User: The target is the ACB domain-containing protein from Bacillaceae, and the binder is a 94-residue minibinder.
Target sequence: MEQYIEQLTEIFKEWKEKSPFIAECFKKRDRNKAKEPMIYFFHQFLKALFFGNRKMVDEQVFLKWKENVKKLNGLPVNAIERLSFIEEQPDHYQSFIQLSELFSEWEKKSVILFKRKT
Starting binder sequence: FDIDPNDREELRDFLRLLVVYLSGLDDEELRGYYRRARRSLRRLERGEEEPSEEIARLIRRAVEAGIEYLREHDPDQADELEELVRERQRRARR

Predicted structure:
Amino acid sequence: MEQYIEQLTEIFKEWKEKSPFIAECFKKRDRNKAKEPMIYFFHQFLKALFFGNRKMVDEQVFLKWKENVKKLNGLPVNAIERLSFIEEQPDHYQSFIQLSELFSEWEKKSVILFKRKT
Amino acid sequence: FDIDPNDREELRDFLRLLVVYLSGLDDEELRGYYRRARRSLRRLERGEEEPSEEIARLIRRAVEAGIEYLREHDPDQADELEELVRERQRRARR
């Protein structure tokens, strides 16, 4: 339990530190520079989903993430649709908006989920 | 714009796009379209609703209204949505 919380906290911390850089990339209309960090944080968010559900992550989860994410008990609203858009369009500003909202929503929801499981 | 009311995959692709782009927009009409698109998407995915002209009409109206709103409030987002609408139409023809 504490290890999942610790890993989840580190993911949220890293997002908060790096997301201003991504925001600046989109402000400057530099989709190319935004793309790699967007893909990185897409995968970090997938990890955060599993950690918030107290589940381990392996490489197969990323390859077939839709099927595995659908099995989780706790998810953000419209998670599959929003994450699918981000995966297909990582260099689009709307993907950054959705990923930012997902991180914020999940940070709040995961706290509640950890309290309820006790 | 042209959308096949009998093509479940095409309708689903457009409804997903609307759920993403209309989410959180501060406009009463667009909030209504968002709710209708989300419900239709869920029902299509669950097999509880069949493809129909009514869903296709919803998509056309919602896309047009969404682009019009974004053109005024966030032109770059309007351009992005128009680009993706055309891309979805090209996919459906394959």
Every structure and every effect discussed here comes from a computer model, and none has been checked at the bench. The starting binder is the first parent. What does the mutation E45Y, on helix 2 of the binder, do?

Model: It is computed to be strongly unfavorable, so the parent stays as it is. The binder's E45 sits close to the target's E81, two negative charges side by side. Tyrosine removes that clash of charge, yet the model finds no dependable placement for the mutant, so no new contacts can be read. The old contact doesn't explain the drop. It does show that removing a like charge is not enough if the replacement, here a bulky aromatic ring, doesn't suit the site.

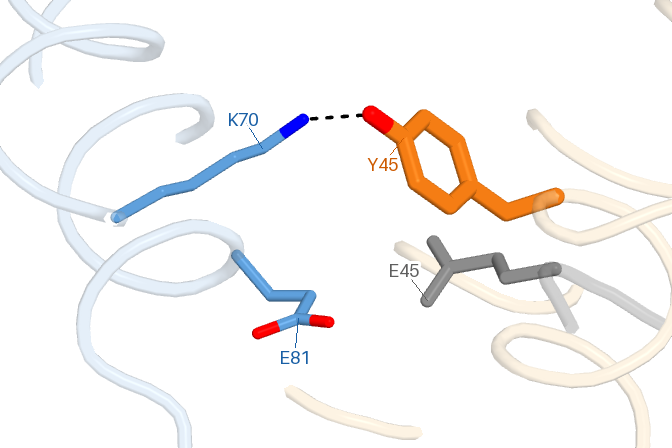
E45Y on the binder near K70 and E81 of the target, with the old side chain in gray, the new one in orange and the target's residues in blue. Throughout, dashed lines are the polar contacts of just the one model drawn; the text goes by what most predictions agree on, which may be fewer bonds.

User: Y21F, on helix 1 of the binder?

Model: This mutant is superior by the score, a plain gain, and F21 is carried into the new parent. Tyrosine and phenylalanine both pack on the target's F85 and Q94, so the main contacts stay the same. The only chemical difference is the hydroxyl group, and a likely reason for the gain is that a purely nonpolar ring is better matched to F85. Around it, the binder's Q77 gains packing on I97, while L84 loses Q89 and R88 loses its salt bridge with the target's E88. The prediction improves despite those losses.

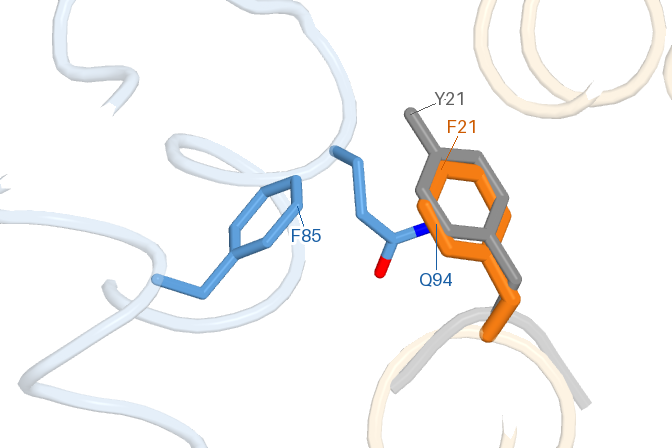
Y21F on the binder, facing F85 and Q94 of the target.

User: Next is a double mutant, F21Y with S23I. Position 23 is in the loop after helix 1.

Model: Computed binding goes down by a wide margin, and the parent keeps F21 and S23. Y21 still packs on F85 and Q94. S23 only grazes the target's N78, and I23 makes similarly light contact with V77, N78 and Q98. The two mutations came together, so neither can be given the blame. Still, F21Y merely restores the starting residue, and the fall looks larger than the gain Y21F brought. That hints that I23, a greasy side chain beside polar N78 and Q98, may add a cost of its own.

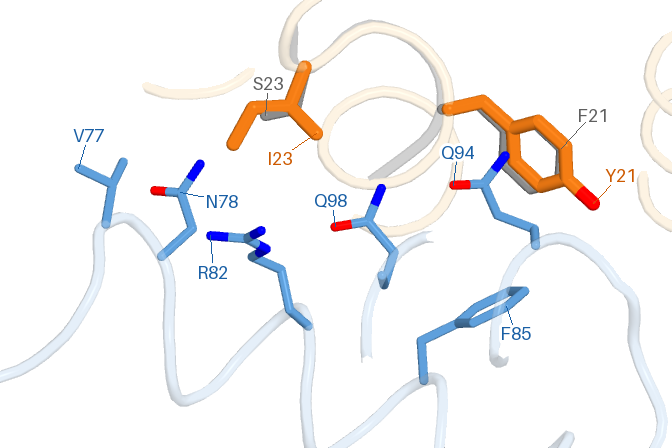
F21Y and S23I on the binder, with V77, N78, R82, F85, Q94 and Q98 of the target.

User: What about R88N, near the end of helix 4?

Model: It is predicted to impair binding severely, so R88 stays. In the parent, this arginine has only slight contact with the target's E88 and Q89, and the mutant gives no pose firm enough to interpret. Asparagine is shorter and has no charge, so one possible reason is the loss of a positive charge near E88. Such light contacts don't account for the size of the drop, though.

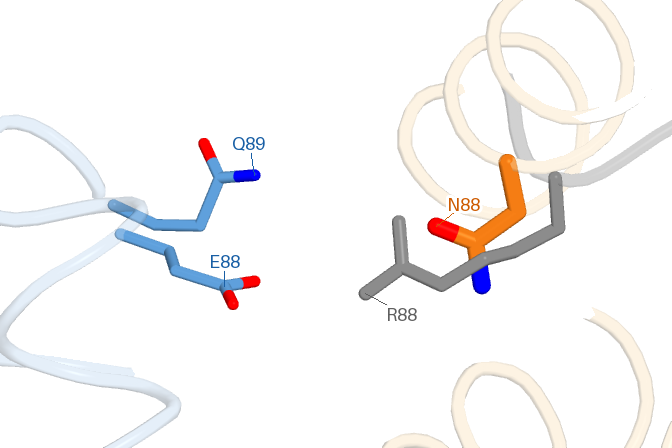
R88N on the binder, near E88 and Q89 of the target.

User: V20H, back on helix 1?

Model: The mutant is far inferior by the score, and V20 is kept. Valine packs on the target's F85, Q94 and Q98, and its backbone also hydrogen-bonds to Q98. With histidine, the model doesn't settle on a reliable arrangement. Histidine is larger and more polar than valine, which probably suits a contact with F85 less well.

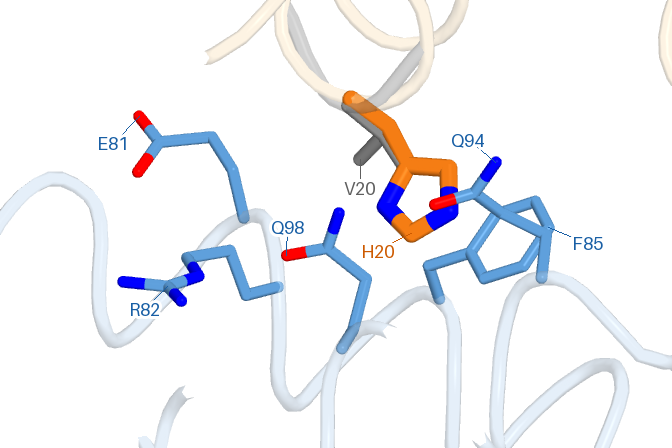
V20H on the binder, laid onto the parent's pose, with E81, R82, F85, Q94 and Q98 of the target.

User: And L17F together with F21R, both on helix 1?

Model: Together they are computed to be highly unfavorable, and neither is carried forward. L17 lightly touches the target's F85, while F21 packs on F85 and Q94. The mutant has no trustworthy pose, so what F17 and R21 would touch is unknown. A charged arginine in place of a ring that packs on F85 is a plausible cause, but nothing here separates it from L17F.

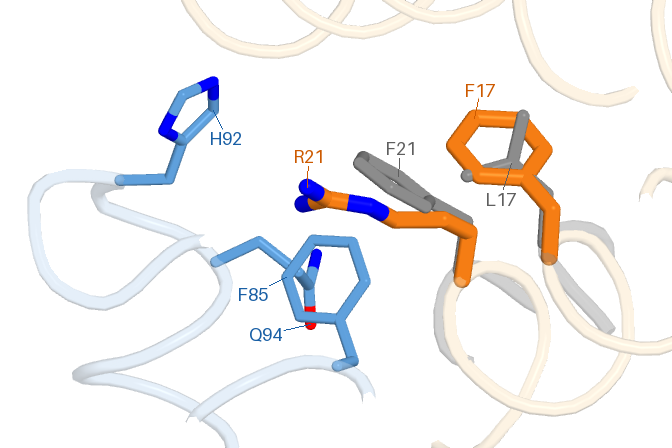
L17F and F21R on the binder, laid onto the parent's pose, with F85, H92 and Q94 of the target.

User: Another pair: V19L on helix 1 with R88I on helix 4.

Model: By the score, this mutant falls far below the parent, which keeps V19 and R88. V19 packs on the target's N78 and E81, and R88 lightly touches E88 and Q89. No confident arrangement emerges for the pair. R88I removes the same positive charge that R88N did, and both mutants score very poorly, so that may be part of the cause. The effect of V19L alone remains unknown.

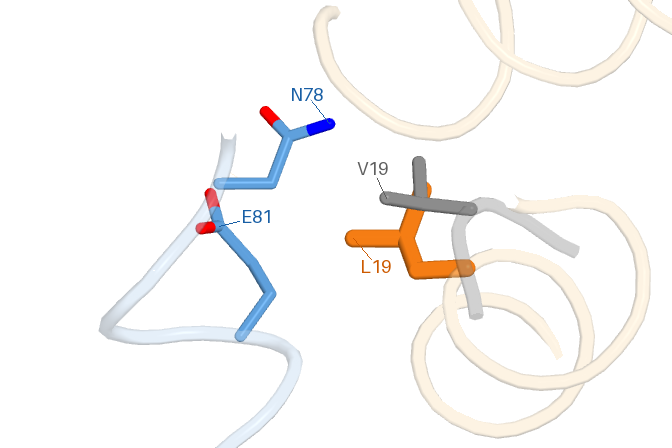
V19L on the binder, near N78 and E81 of the target.

User: D76I, at the start of the helix 4 contacts?

Model: It is predicted to improve binding by a large margin, and I76 joins F21 in the new parent. D76 forms a salt bridge with the target's R29 and packs on Y93. I76 gives up the salt bridge but packs on both R29 and Y93. Meanwhile the binder's D79 picks up a salt bridge with R29, and E83 gains a hydrogen bond to H92. The likely lesson is that a nonpolar side chain suits the ring of Y93, while a nearby acid can still answer the charge of R29.

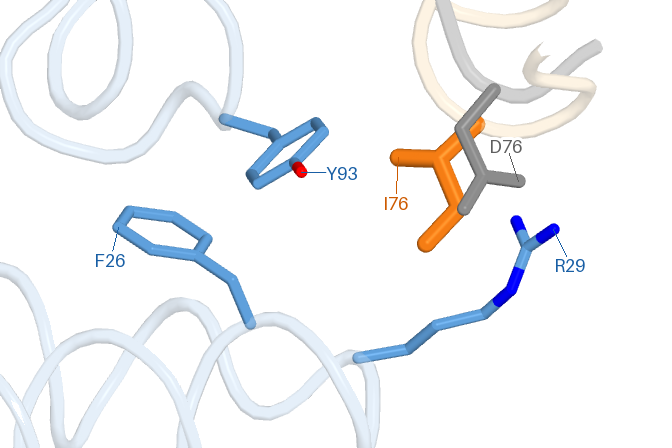
D76I on the binder, with F26, R29 and Y93 of the target.

User: H73R, on helix 3?

Model: The score barely moves, so the parent is unchanged. Neither H73 nor R73 holds any steady contact with the target. Adding a positive charge here makes no real difference to the prediction, which fits a position away from the interface.

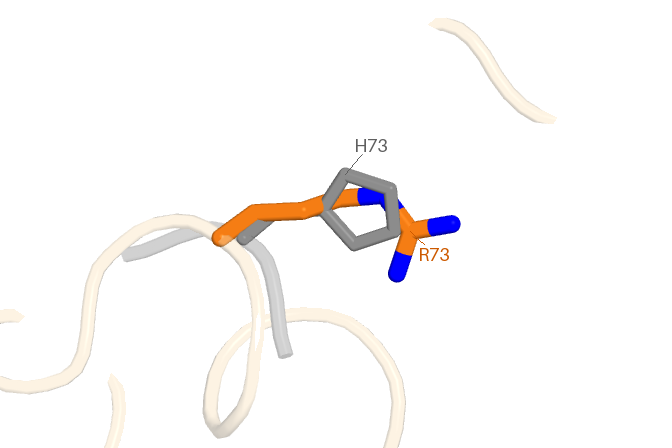
H73R on the binder, with no target residue close enough to be drawn.

User: L17I, on helix 1, this time as a single mutation?

Model: Computed binding goes down sharply, and L17 remains. In the current parent, L17 packs on the target's F85. I17 has no lasting contact with the target, and the hydrogen bond from the binder's E83 to H92 disappears as well. Leucine and isoleucine are equally greasy and equal in size, so the difference must lie in shape: the isomer that branches elsewhere seems not to serve F85 here.

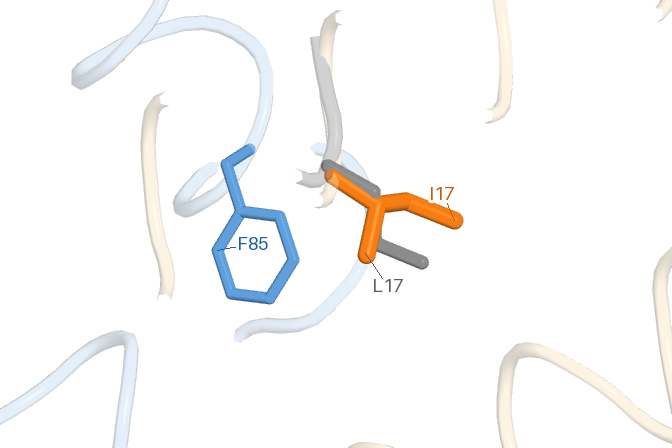
L17I on the binder, near F85 of the target.

User: R31K, on helix 2 of the binder?

Model: This one is neutral by the score, and the parent keeps its arginine. The binder's residue 31, not to be confused with the target's R31, has no steady contact in either form, and the positive charge is preserved. L84 gains packing on the target's Q89, but that brings no clear predicted benefit.

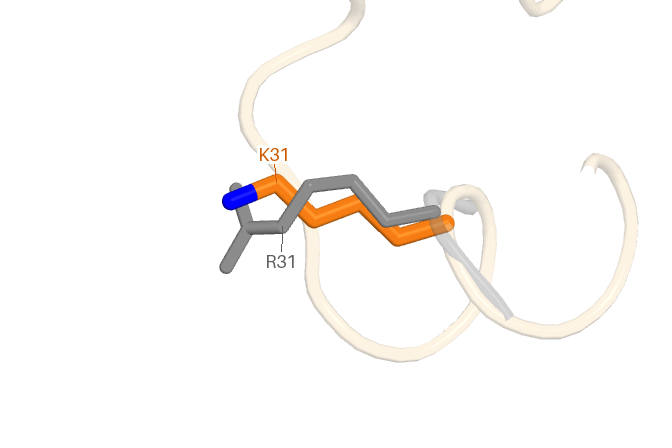
R31K on the binder, with no target residue close enough to be drawn.

User: E80D, on helix 4?

Model: The mutant is far inferior by the score, so E80 stays. Glutamate forms a salt bridge with the target's R31, packs on H92 and Y93, and hydrogen-bonds to the backbone of Y93 and Q94. Aspartate keeps the packing and the backbone bonds but loses the salt bridge. It carries the same charge on a shorter side chain, so reach is the probable problem. E83 also loses its hydrogen bond to H92, while L84 gains packing on Q89.

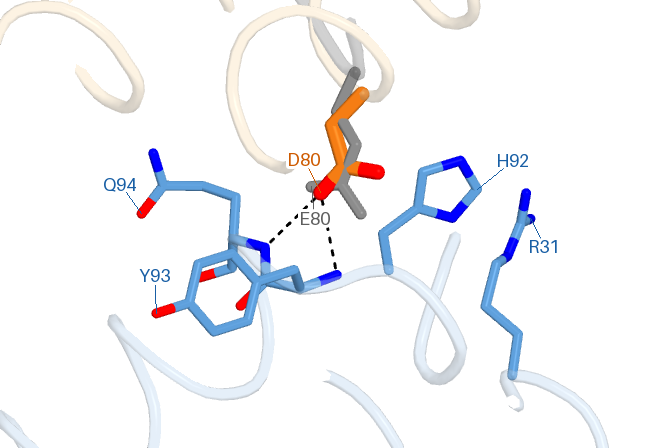
E80D on the binder, with R31, H92, Y93 and Q94 of the target.

User: E80A with E87N, both on helix 4?

Model: The pair is computed to be very unfavorable, and the parent keeps both glutamates. Alanine has neither the charge nor the length to replace what E80 does at R31, H92, Y93 and Q94. E87 only skims the target's Q89. No reliable pose is available, and the two effects can't be split, but E80D already shows that position 80 is sensitive even by itself.

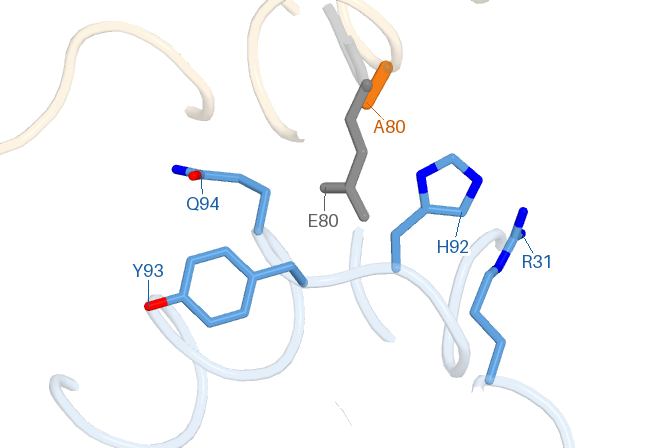
E80A on the binder, with R31, H92, Y93 and Q94 of the target.

User: E83M, one turn further along helix 4?

Model: It is predicted to impair binding, plainly though less drastically than E80D, and E83 is retained. E83 has a salt bridge with the target's R31 and a hydrogen bond to H92. M83 only brushes H92, since an uncharged side chain can't pair with R31. Its neighbors suffer too: E80 loses its own salt bridge with R31, and L84 no longer packs on H92.

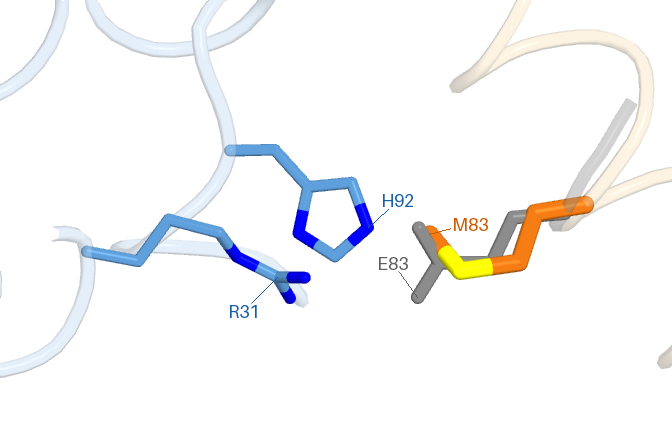
E83M on the binder, near R31 and H92 of the target.

User: R12L on helix 1 with R38M on helix 2?

Model: The double mutant is superior by the score, a plain gain, and both mutations enter the parent. Residue 12 has no steady contact with the target before or after. R38 hydrogen-bonds to the target's N78 and packs on it; M38 keeps only the packing. A lost hydrogen bond doesn't explain a gain, and the pair leaves open which mutation is responsible.

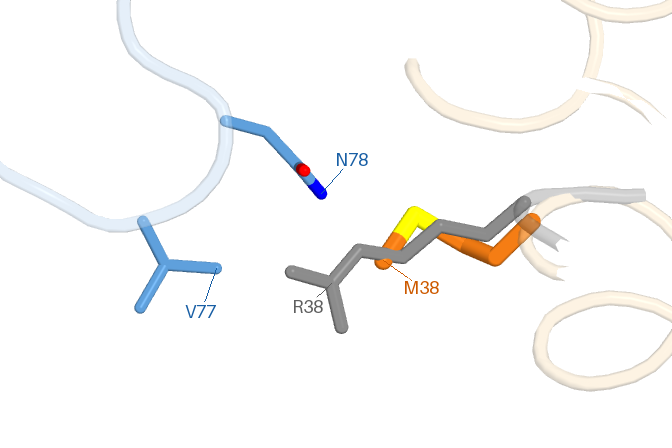
R38M on the binder, near V77 and N78 of the target.

User: M38D, then?

Model: There is no meaningful change by the score, so M38 stays in the parent. Aspartate swaps the packing on N78 for a hydrogen bond to it, but the binder's R42 loses its own hydrogen bond to the same residue. One polar contact gained for one lost may be why the prediction stays level.

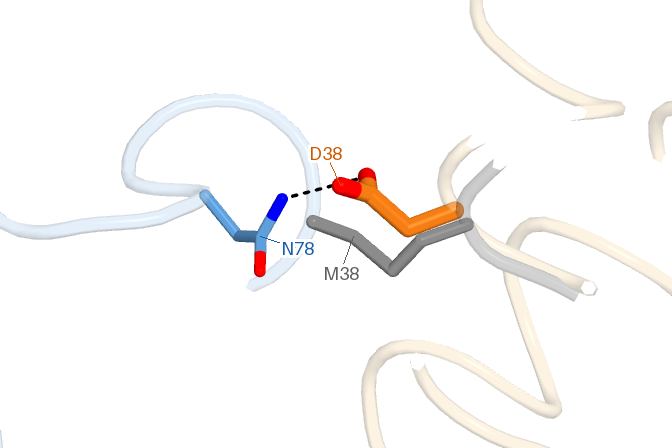
M38D on the binder, near N78 of the target.

User: And M38D combined with L30M, also on helix 2?

Model: The result is again about even with the parent, which is kept. Residue 30 has no steady contact with the target as leucine or as methionine. At position 38 the same exchange appears: D38 hydrogen-bonds to N78, and R42 lets go of it.

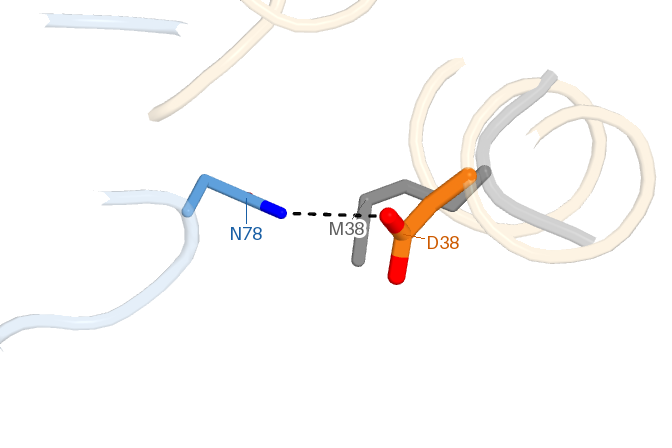
M38D on the binder, near N78 of the target, from the mutant that also carries L30M.

User: R94Q, in the loop at the very end of the binder?

Model: Computed binding is essentially unaltered, and R94 remains. Neither side chain makes steady contact with the target, so losing this positive charge has little visible consequence at the interface.

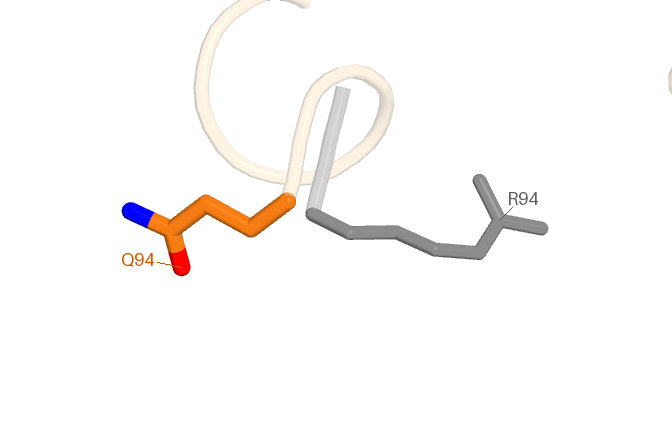
R94Q on the binder, with no target residue close enough to be drawn.

User: Which sequence stands as the best after all of these, and how does it compare with the start?

Model: The best is the parent carrying Y21F, D76I, R12L and R38M, and it is far superior to the starting binder by the score. Its predicted interface is a confident one.
Final binder sequence: FDIDPNDREELLDFLRLLVVFLSGLDDEELRGYYRRAMRSLRRLERGEEEPSEEIARLIRRAVEAGIEYLREHDPIQADELEELVRERQRRARR

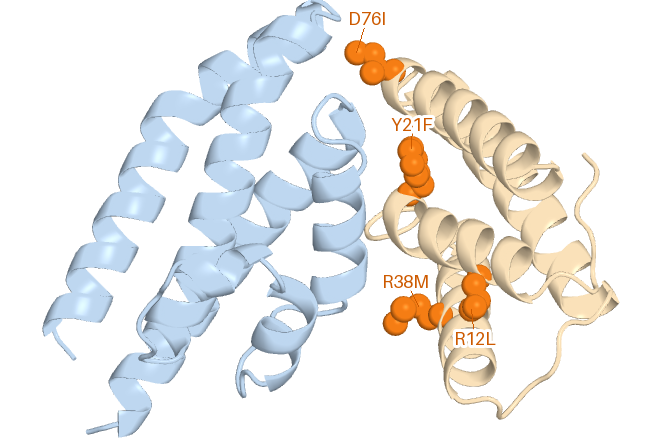
The whole final complex, with the target in pale blue, the binder in pale orange and the side chains that differ from the start as orange spheres.

User: What does this target want from a binder, then?

Model: The predictions favor a nonpolar patch on helix 1 and a mixed patch, part greasy and part acidic, on helix 4.

On helix 1, L17, V20 and F21 face the target's F85, with V20 and F21 also reaching Q94. Phenylalanine is preferred to tyrosine at 21, histidine does badly at 20, and even isoleucine is a poor stand-in for leucine at 17. Arginine at 21 also looks risky, though it was modelled only alongside L17F.

On helix 4, position 76 favors a nonpolar side chain against R29 and Y93, with the acid D79 nearby to pair with R29. Positions 80 and 83 favor glutamate, which can pair with the target's R31 and bond to the H92 to Q94 stretch. Shortening E80 or neutralizing E83 is predicted to cost binding. R88 is best left alone: both mutants that lack it score very poorly, although one also carried V19L and the contacts don't fully explain why.

Helix 2 meets the target's N78 through Y34, M38 and R42. Position 38 is tolerant, as methionine and aspartate score alike, and whether R38M or R12L brought the earlier gain is unsettled. Nearby, tyrosine at 45 is one to avoid, even though E45 sits close to the target's E81.

Positions with no steady contact, such as 31, 73 and 94, changed little when mutated, so they offer freedom more than predicted gain.